Biochemist: The target is a 2'-5' RNA ligase from Cyclobacteriaceae.

Target sequence: MADLQKYFLAILPPKDFGEQVHDLKLSLKEEFGVKYALKSPAHITLKMPFLYNSNKEGRLVEALKNFNQGFSPFPLSIRGVDQFRRRVLFLSVAKQPKLFELQDGLRIFGKRGLKLNLELSDTNYHPHLTVAFQDIKKEQFDSIRSRVEKAGLEVDYKVGSYYLLKRINGLWEPQTEIFLAET

Starting binder: NMEEKEKLIEEEIKEMKRYADKNQVKELVNLLKELKSNKDKKEKKEILELLTVLIMLYSIYSDGPV

This is the structural model for those sequences.
């Protein structure tokens, strides 16, 4: 019998940057009461959540490792603040062609190689690092955006891997770091 | 095309009812209605972007069973 568990694929930024984002989210909670984004560590989604038989998790990881041999590490910039309408505030991710190639490849491989369901969100990809979204009051939006801008968070780094995250007891746990091909 | 994307979103919202709360689902339904009724191509693109991002975020951040 299949034991279906919930997984997703994401790039995690460098540890120090992730801690800076976490500290920003804590300050937004303290100052404005917005806290929903604290339910996950800083991440950039590559493949939105899907169900997979956890008894085959090792096979999933092996398949992803093999698929990744077609992709090399690439530079990525996270800087600047933007928004989706007045609903989601995020740190901007530079439109790096290699990021889009990786995401598109994972979408196709997920459908054809892993038989995962196709999700529209994977076919209309907008890479971003969310800092606030669910609990933003309309009257606070501009103030929260200004606070995020004032933090001035930015990083340039080389993406060499992404993570398989697994939903365990209501939390997302990085289960396996999956490396791209060596240069 | 947009009509095909609207249909896919409708199906995704139905699936989301299993783990998103009632207010989250209502928001997505209202945004889908706005997408279908909007005639401005730029506005439709912005609404589509928000819908796809919110569906993803609710899938990640929801506490519901699944």
């Amino acid at each position: 019998m299949a034991d279906l568990q919930k997984y997703f694929l994401a790039i995690l930024p460098p540890k120090d940057f992730g801690e800076q984002v976490h500290d920003l989210k804590l300050s937004l909670k303290e100052e404005f009461g917005v806290k929903y984004a604290l339910k996950s560590p800083a991440h950039i989604t590559l493949k939105m959540p899907f169900l997979y038989n956890s008894n085959k998790e090792g096979r999933l990881v092996e398949a992803l490792k093999n698929f990744n041999q077609g992709f090399s590490p690439f530079p990525l910039s996270i800087r600047g603040v933007d928004q989706f309408r007045r609903r989601v505030l995020f740190l901007s991710v530079a439109k790096q062609p290699k990021l889009f190639e990786l995401q598109d490849g994972l979408r196709i491989f997920g459908k054809r190689g892993l038989k995962l369901n196709l999700e529209l969100s994977d076919t209309n990809y907008h890479p971003h690092l969310t800092v606030a979204f669910q609990d933003i009051k309309k009257e606070q939006f501009d103030s929260i955006r200004s606070r995020v801008e004032k933090a001035g968070l930015e990083v340039d780094y080389k993406v060499g891997s992404y993570y398989l995250l697994k939903r365990i007891n209501g939390l997302w746990e990085p289960q396996t770091e999956i490396f791209l091909a060596e240069t | 095309n947009m009509e095909e994307k609207e249909k896919l979103i409708e199906e995704e919202i139905k699936e989301m009812k299993r783990y998103a709360d009632k207010n989250q689902v209502k928001e997505l339904v209202n945004l889908l209605k706005e997408l279908k009724s909007n005639k401005d191509k730029k506005e439709k693109k912005e609404i589509l972007e928000l819908l796809t991002v919110l569906i993803m975020l609710y899938s990640i951040y929801s506490d519901g069973p699944v």

Structural biologist: All structures and effects here come from a prediction model, and real binding may differ.

Biochemist: What happens when the binder takes p.Lys5Asn, p.Met56Ile, p.Ile60Val and p.Tyr61Gly?

Structural biologist: Lys5, in helix 1, grazes target Leu120. In helix 3, Met56 meets target Thr45, Met48 and His128, Ile60 meets Phe8, Pro49 and Trp172, and Tyr61 lies against Tyr36, Ala37, Lys39, Ser40 and Phe133. The variant ranks far lower, with no reliable placement. Losing the tyrosine ring could be costly, but no substitution is isolated.

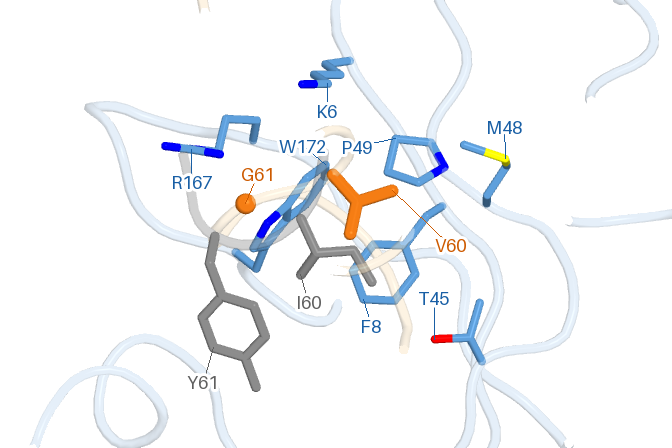
Substitutions p.Tyr61Gly and p.Ile60Val, overlaid on the earlier pose near target Phe8, Pro49 and Trp172, with old side chains gray, new ones orange and target residues blue. These views use one predicted model apiece and draw its polar contacts as dashes; the description keeps to bonds found in a majority of the models.

Biochemist: What about p.Glu12Asp, p.Ser59Ala and p.Ser62Asn?

Structural biologist: Glu12, in helix 1, touches target Glu119 and Leu120. The backbones of Ser59 and loop residue Ser62 hydrogen-bond to target Lys6 and Arg167, respectively. The set is predicted to be neutral. Those backbone bonds go, but Asp12 bonds to target Ser121 and Asn62 to Tyr36, perhaps compensating.

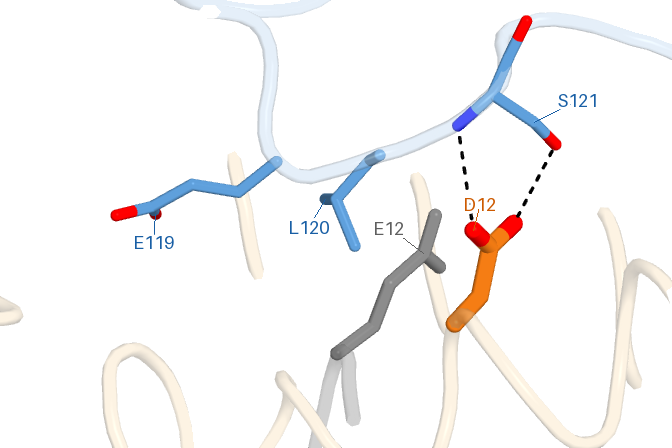
Substitution p.Glu12Asp with target Glu119, Leu120 and Ser121.

Biochemist: And p.Gln24Val, p.Glu49Ser and p.Ser59Arg?

Structural biologist: Gln24, in helix 2, brushes target Tyr36 and Gln134. In helix 3, Glu49 rests on target His126 and Ser59 on Pro49. The ranking hardly moves. Ser49 hydrogen-bonds to target His126 and Arg59 pairs with Glu119, but lost packing on target Leu120 and Arg87 may offset this.

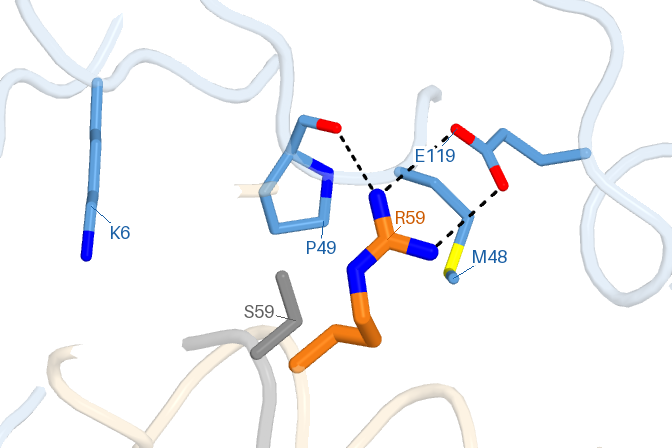
Substitution p.Ser59Arg with target Met48, Pro49 and Glu119.

Biochemist: How do p.Glu49Thr, p.Met56Gln and p.Ile60Glu fare?

Structural biologist: Glu49 leans on target His126, while Met56 and Ile60 make nonpolar contacts around target Met48 and Pro49. The combination is predicted to boost binding and becomes the best design so far. Thr49 hydrogen-bonds to target His126 and touches Phe84, Gln56 bonds to Thr45, and Glu60 to His43 and Thr45. Histidine and threonine form the catalytic motifs of this enzyme family. Supplying polar partners here probably helps, though the credit cannot be divided.

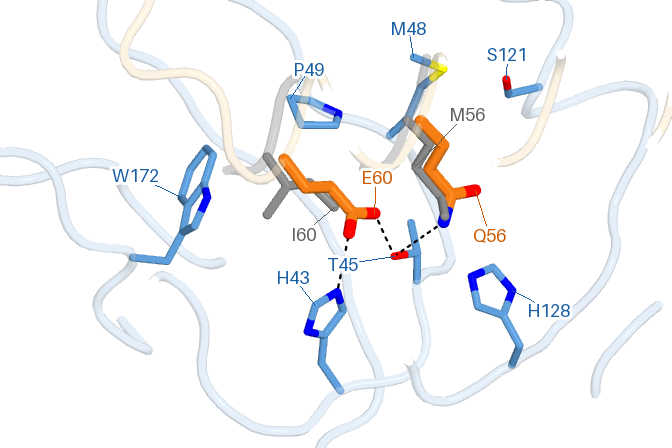
Substitutions p.Ile60Glu and p.Met56Gln with target His43, Thr45 and Met48.

Biochemist: On that background, what of p.Leu8Glu, p.Ile55Gln, p.Gln56Phe and p.Ser62Asn?

Structural biologist: Leu8, in helix 1, packs against target Leu120, and Ile55 skims Met48 and Ser121. Gln56 bonds to target Thr45, and Ser62's backbone to Arg167. These are predicted to be strongly deleterious. The binder shifts, Phe56 moves to target Met48, Pro49 and Glu119, and Glu8 scarcely reaches Leu120. Losing both a polar anchor and nonpolar packing may explain it.

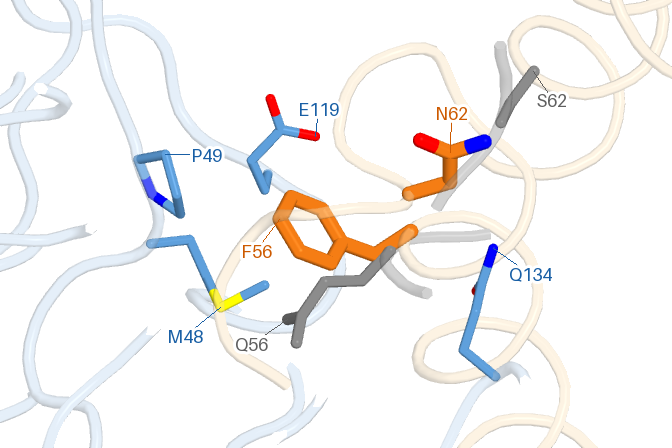
Substitutions p.Gln56Phe and p.Ser62Asn near target Met48, Pro49 and Glu119, with the old binder overlaid on the new pose.

Biochemist: What does p.Ile47Val do alone?

Structural biologist: Ile47, in helix 3, only grazes target Arg85. The substitution is predicted to be neutral. Valine grazes it too, so the missing carbon probably contributes little.

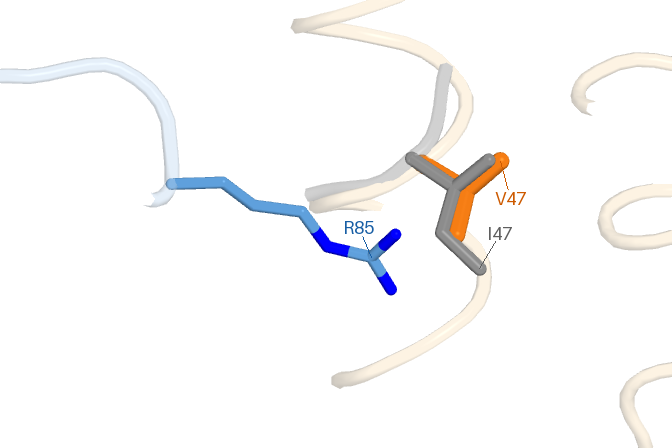
Substitution p.Ile47Val with target Arg85.

Biochemist: Consider p.Ile9Val, p.Leu50Arg, p.Thr52Glu and p.Asp63Gly.

Structural biologist: Ile9 touches target Leu120, Leu50 lies against Arg85 and Arg87, and Thr52 nestles among Leu120, Ser121 and Asn124. Loop residue Asp63 forms salt bridges with target Lys39 and Arg167. Predicted binding diminishes sharply, and no dependable pose emerges. Putting arginine beside arginines while removing the aspartate's charge could be responsible.

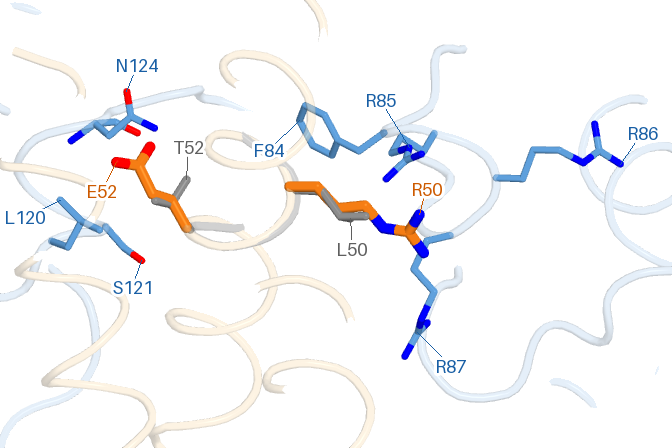
Substitutions p.Thr52Glu and p.Leu50Arg, overlaid on the earlier pose near target Arg85, Arg87 and Ser121.

Biochemist: Where do p.Glu12Leu, p.Glu27Val, p.Glu34Gln and p.Leu50Val lead?

Structural biologist: Glu12 hydrogen-bonds to target Leu120's backbone. Glu27 and Glu34, in helix 2, pair with target Arg87 and Arg85, which Leu50 also touches. This variant ranks lower. That hydrogen bond and both salt bridges vanish, and Val50 reaches only target Arg85. Binder Glu46 picks up that arginine, apparently without making up the loss.

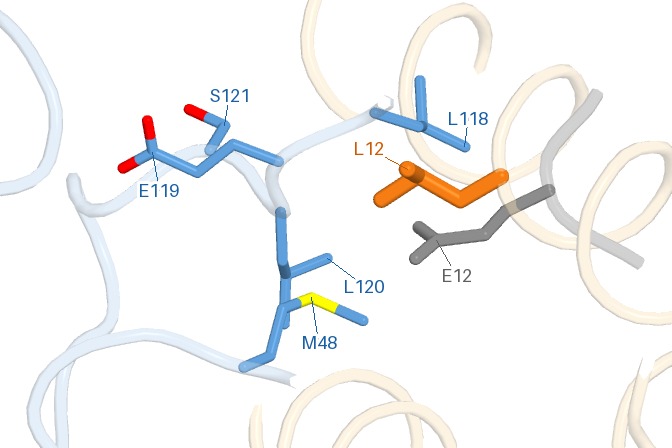
Substitution p.Glu12Leu with target Glu119, Leu120 and Ser121.

Biochemist: And p.Ile47Met, p.Leu48Lys and p.Tyr61Phe?

Structural biologist: Ile47 and Leu48 lightly touch target Arg85 and Asn124, while Tyr61 sits against target residues including Tyr36, His43 and Phe133. The trio is predicted to be deleterious. All keep their contacts, leaving the cause unclear, although elsewhere Glu34 loses its bridge to target Arg85.

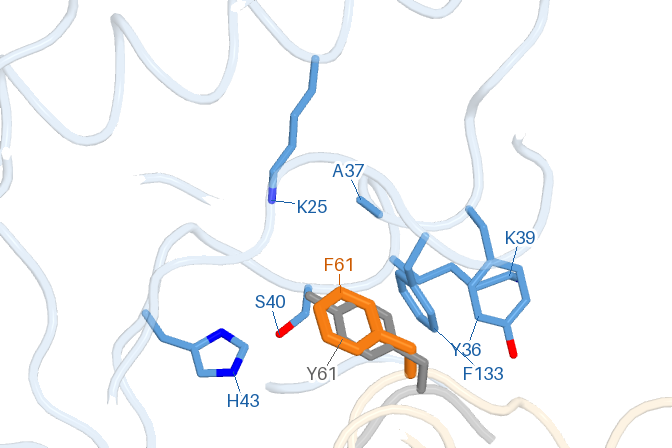
Substitution p.Tyr61Phe with target Tyr36, Lys39, His43 and Phe133.

Biochemist: What follows from p.Leu8Glu, p.Leu31Arg and p.Leu54Val?

Structural biologist: Leu8 covers target Leu120, Leu31 in helix 2 brushes Arg85, and Leu54 in helix 3 leans on Arg87. Together they are predicted to diminish binding greatly. Glu8 and Val54 make only glancing contact, and Arg31 sits near target Arg85 and Arg87, suggesting repulsion on top of lost packing.

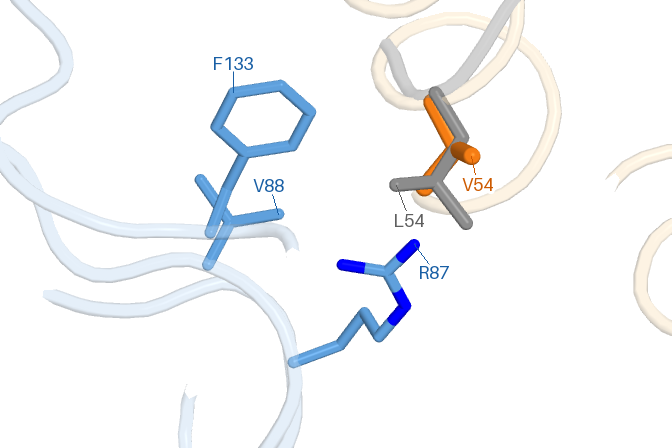
Substitution p.Leu54Val with target Arg87, Val88 and Phe133.

Biochemist: How about p.Leu54Glu, p.Gln56Thr, p.Leu57Tyr and p.Tyr61Ser?

Structural biologist: Along helix 3, Leu54 meets target Arg87, Gln56 bonds to Thr45, Leu57 fits against Val88, Thr130 and Phe133, and Tyr61 adjoins Tyr36. The variant ranks much lower. Glu54 pairs with target Arg87 and Tyr57 bonds to His128, but the binder moves and helix 2 loses its bridges to target Arg85 and Arg87. Thr56 leaves target Thr45, and Ser61 makes little contact. The new bonds seemingly cannot replace the original fit.

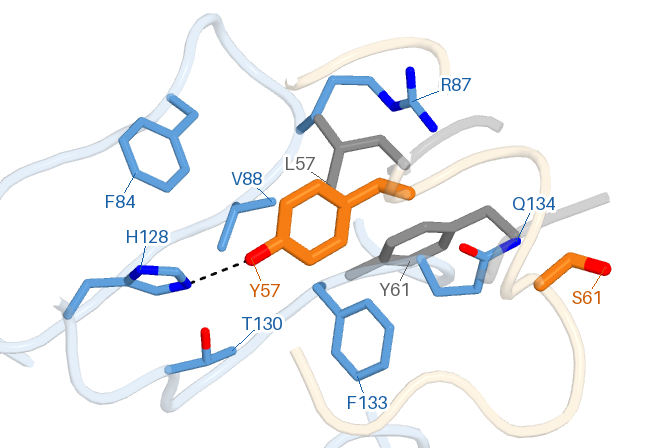
Substitutions p.Leu57Tyr and p.Tyr61Ser near target Val88, His128 and Phe133, with the old binder overlaid on the new pose.

Biochemist: What is predicted for p.Leu50Pro, p.Val53Ile and p.Tyr61His?

Structural biologist: Leu50 contacts target Arg85 and Arg87, Val53 sits against Phe84 and His128, and Tyr61 occupies its site by Tyr36. The effect is predicted to be severely deleterious. In an altered pose, Ile53 loses target His128 and His61 leaves the tyrosine's site. Proline may also distort helix 3.

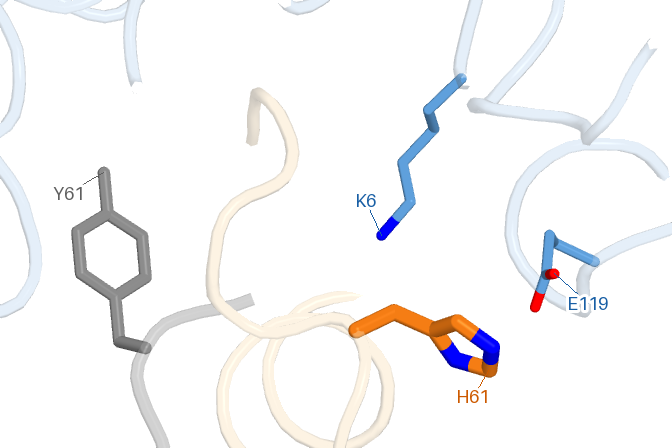
Substitution p.Tyr61His near target Lys6 and Glu119, with the old binder overlaid on the new pose.

Biochemist: Take p.Leu48Ile, p.Leu54Lys, p.Glu60Gln and p.Asp63Pro.

Structural biologist: Leu48 skims target Asn124, Leu54 touches Arg87, Glu60 bonds to His43 and Thr45, and Asp63 pairs with Lys39 and Arg167. The ranking falls steeply, and the model cannot place the binder with confidence. Removing two acids and adding lysine plausibly clashes with this positively charged surface.

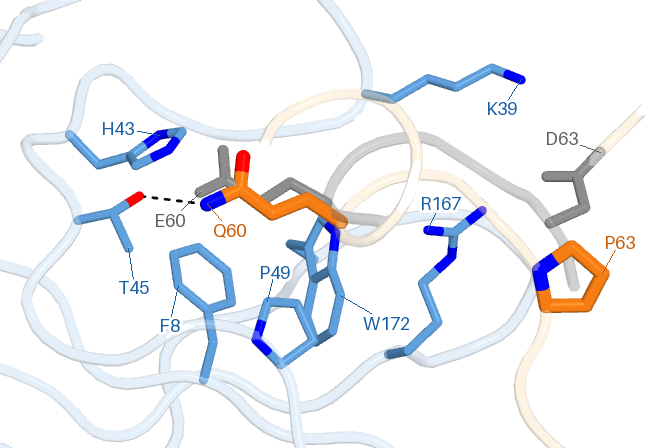
Substitutions p.Glu60Gln and p.Asp63Pro with target Lys39, His43, Thr45 and Arg167.

Biochemist: What about p.Leu57Ile by itself?

Structural biologist: Leu57 rests on target Val88, Thr130 and Phe133. The swap is predicted to diminish binding. Ile57 misses target Thr130, and Ser59's backbone bond to target Lys6 disappears. Isoleucine branches nearer the backbone, so shape probably matters as well as hydrophobicity.

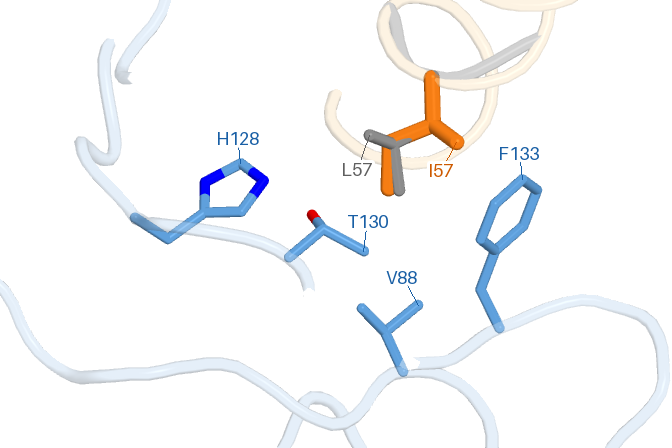
Substitution p.Leu57Ile with target Val88, Thr130 and Phe133.

Biochemist: And p.Lys5Tyr alone?

Structural biologist: In the best design so far, Lys5 packs against target Leu120. Tyrosine is predicted to be beneficial and is carried forward. It touches the same leucine, while Gln56 gains contact with target Met48 and Thr52 loses a backbone bond to Ser121. An aromatic ring may cover the leucine better than a flexible, charged chain.

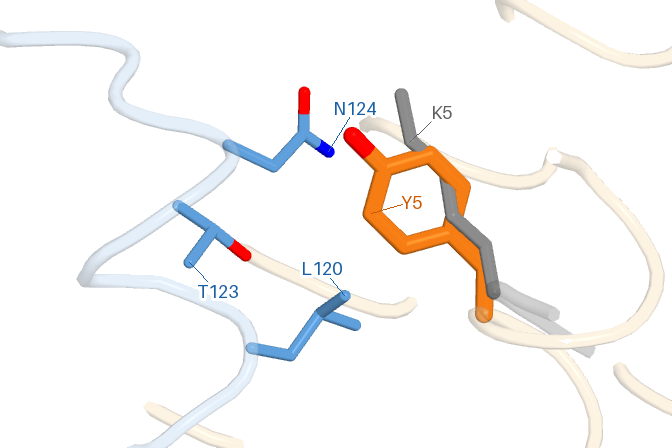
Substitution p.Lys5Tyr with target Leu120, Thr123 and Asn124.

Biochemist: From there, what do p.Glu12Asp, p.Thr49Asn and p.Ile55Leu do?

Structural biologist: Glu12 bonds to target Leu120's backbone, Thr49 bonds to His126, and Ile55 brushes Met48. The variant ranks about level and is not kept. Asp12 and Asn49 preserve those bonds, Asn49 adds one to target Asn124, and Leu55 stays peripheral. Similar chemistry seems to do a similar job.

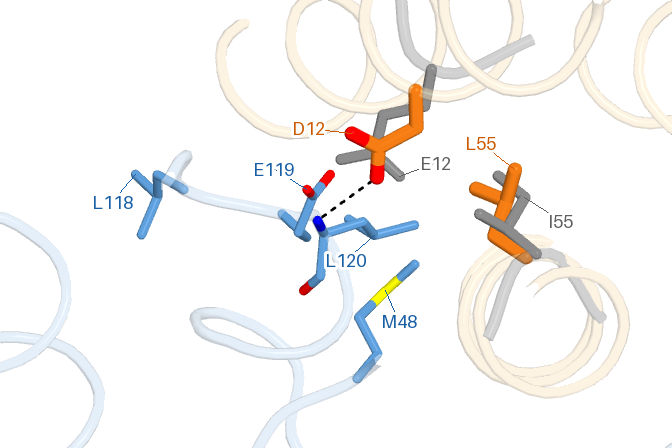
Substitutions p.Glu12Asp and p.Ile55Leu with target Met48, Glu119 and Leu120.

Biochemist: How do p.Ile9Ala, p.Ser37Ala, p.Ile47Val and p.Tyr58Phe compare?

Structural biologist: Ile9 touches target Leu120, Ser37 in helix 2 has no lasting target contact, and Ile47 grazes target Arg85. Tyr58, in helix 3, packs against target Phe133 and hydrogen-bonds to Arg87 and Gln134. This variant ranks higher, becoming the best design so far. Phe58 keeps the packing without the bonds, binder Gln24 now bonds to target Gln134, and Ala9 mostly withdraws. The contacts offer no clear explanation, though the alanines might stabilize their helices.

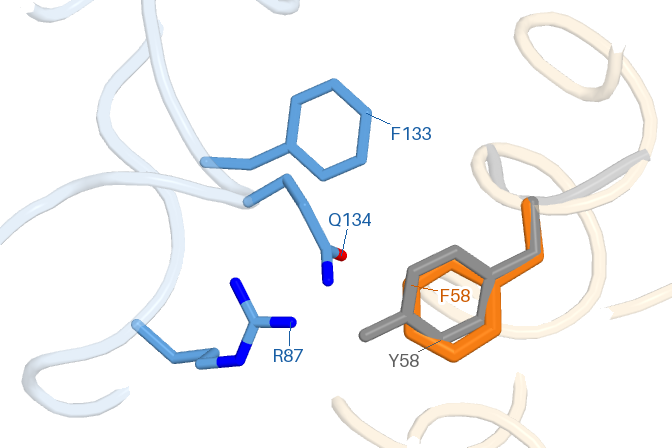
Substitution p.Tyr58Phe with target Arg87, Phe133 and Gln134.

Biochemist: What does p.Val53Leu do to that design?

Structural biologist: Val53 sits against target Phe84 and His128. Leucine is predicted to be strongly deleterious. It touches the same residues, but the binder shifts and Glu12 loses its hold on target Glu119 and Leu120. The space probably suits only a compact side chain, which also fits the poor showing of the variant containing Ile53.

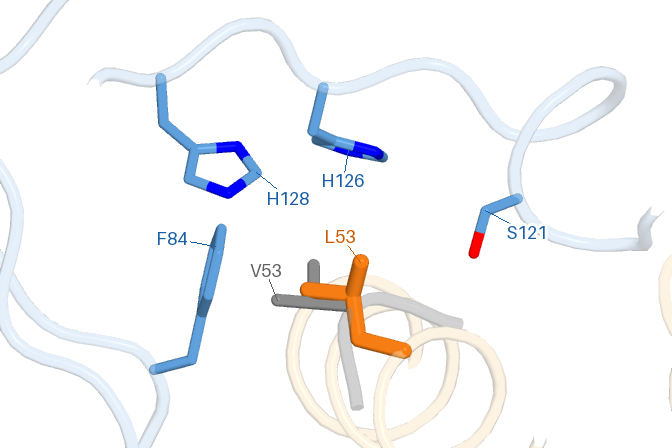
Substitution p.Val53Leu with target Phe84, His126 and His128.

Biochemist: Which design is best overall?

Structural biologist: It carries p.Lys5Tyr, p.Ile9Ala, p.Ser37Ala, p.Ile47Val, p.Glu49Thr, p.Met56Gln, p.Tyr58Phe and p.Ile60Glu. It ranks far higher than the start, with a confidently predicted interface.

Final sequence: NMEEYEKLAEEEIKEMKRYADKNQVKELVNLLKELKANKDKKEKKEVLTLLTVLIQLFSEYSDGPV

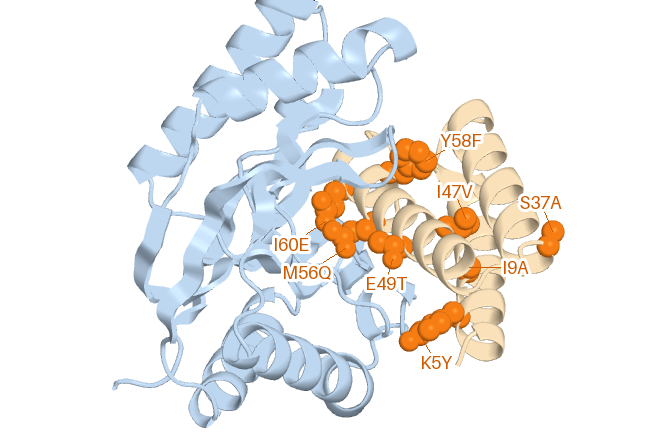
The whole final complex, with the target pale blue, the binder pale orange and side chains that differ from the start as orange spheres.

Biochemist: So what does this target want from a binder?

Structural biologist: The predictions favor an interface carried by helix 3, with compact Val53 against target Phe84 and His128, and Leu57 against Val88, Thr130 and Phe133. In helix 1, they favor Tyr5 covering target Leu120, with Leu8 alongside. Single substitutions support the choices at binder positions 5, 53 and 57, while the rest is inferred from combinations.

The favored polar pattern is a small hydrogen-bonding residue at binder position 49 for target His126, Gln56 for target Thr45, and Glu60 for target His43 and Thr45. The higher-ranking designs also keep Tyr61 by target Tyr36, Leu50 and Leu54 against target Arg87, and acidic Glu27, Glu34 and Asp63 facing target Arg87, Arg85, Lys39 and Arg167. Binder positions 47 and 59 appear more forgiving.

The predictions argue against extra bulk at binder position 53, isoleucine at 57, replacing Tyr61, stripping away those acids, or placing positive charge near target Arg85 and Arg87.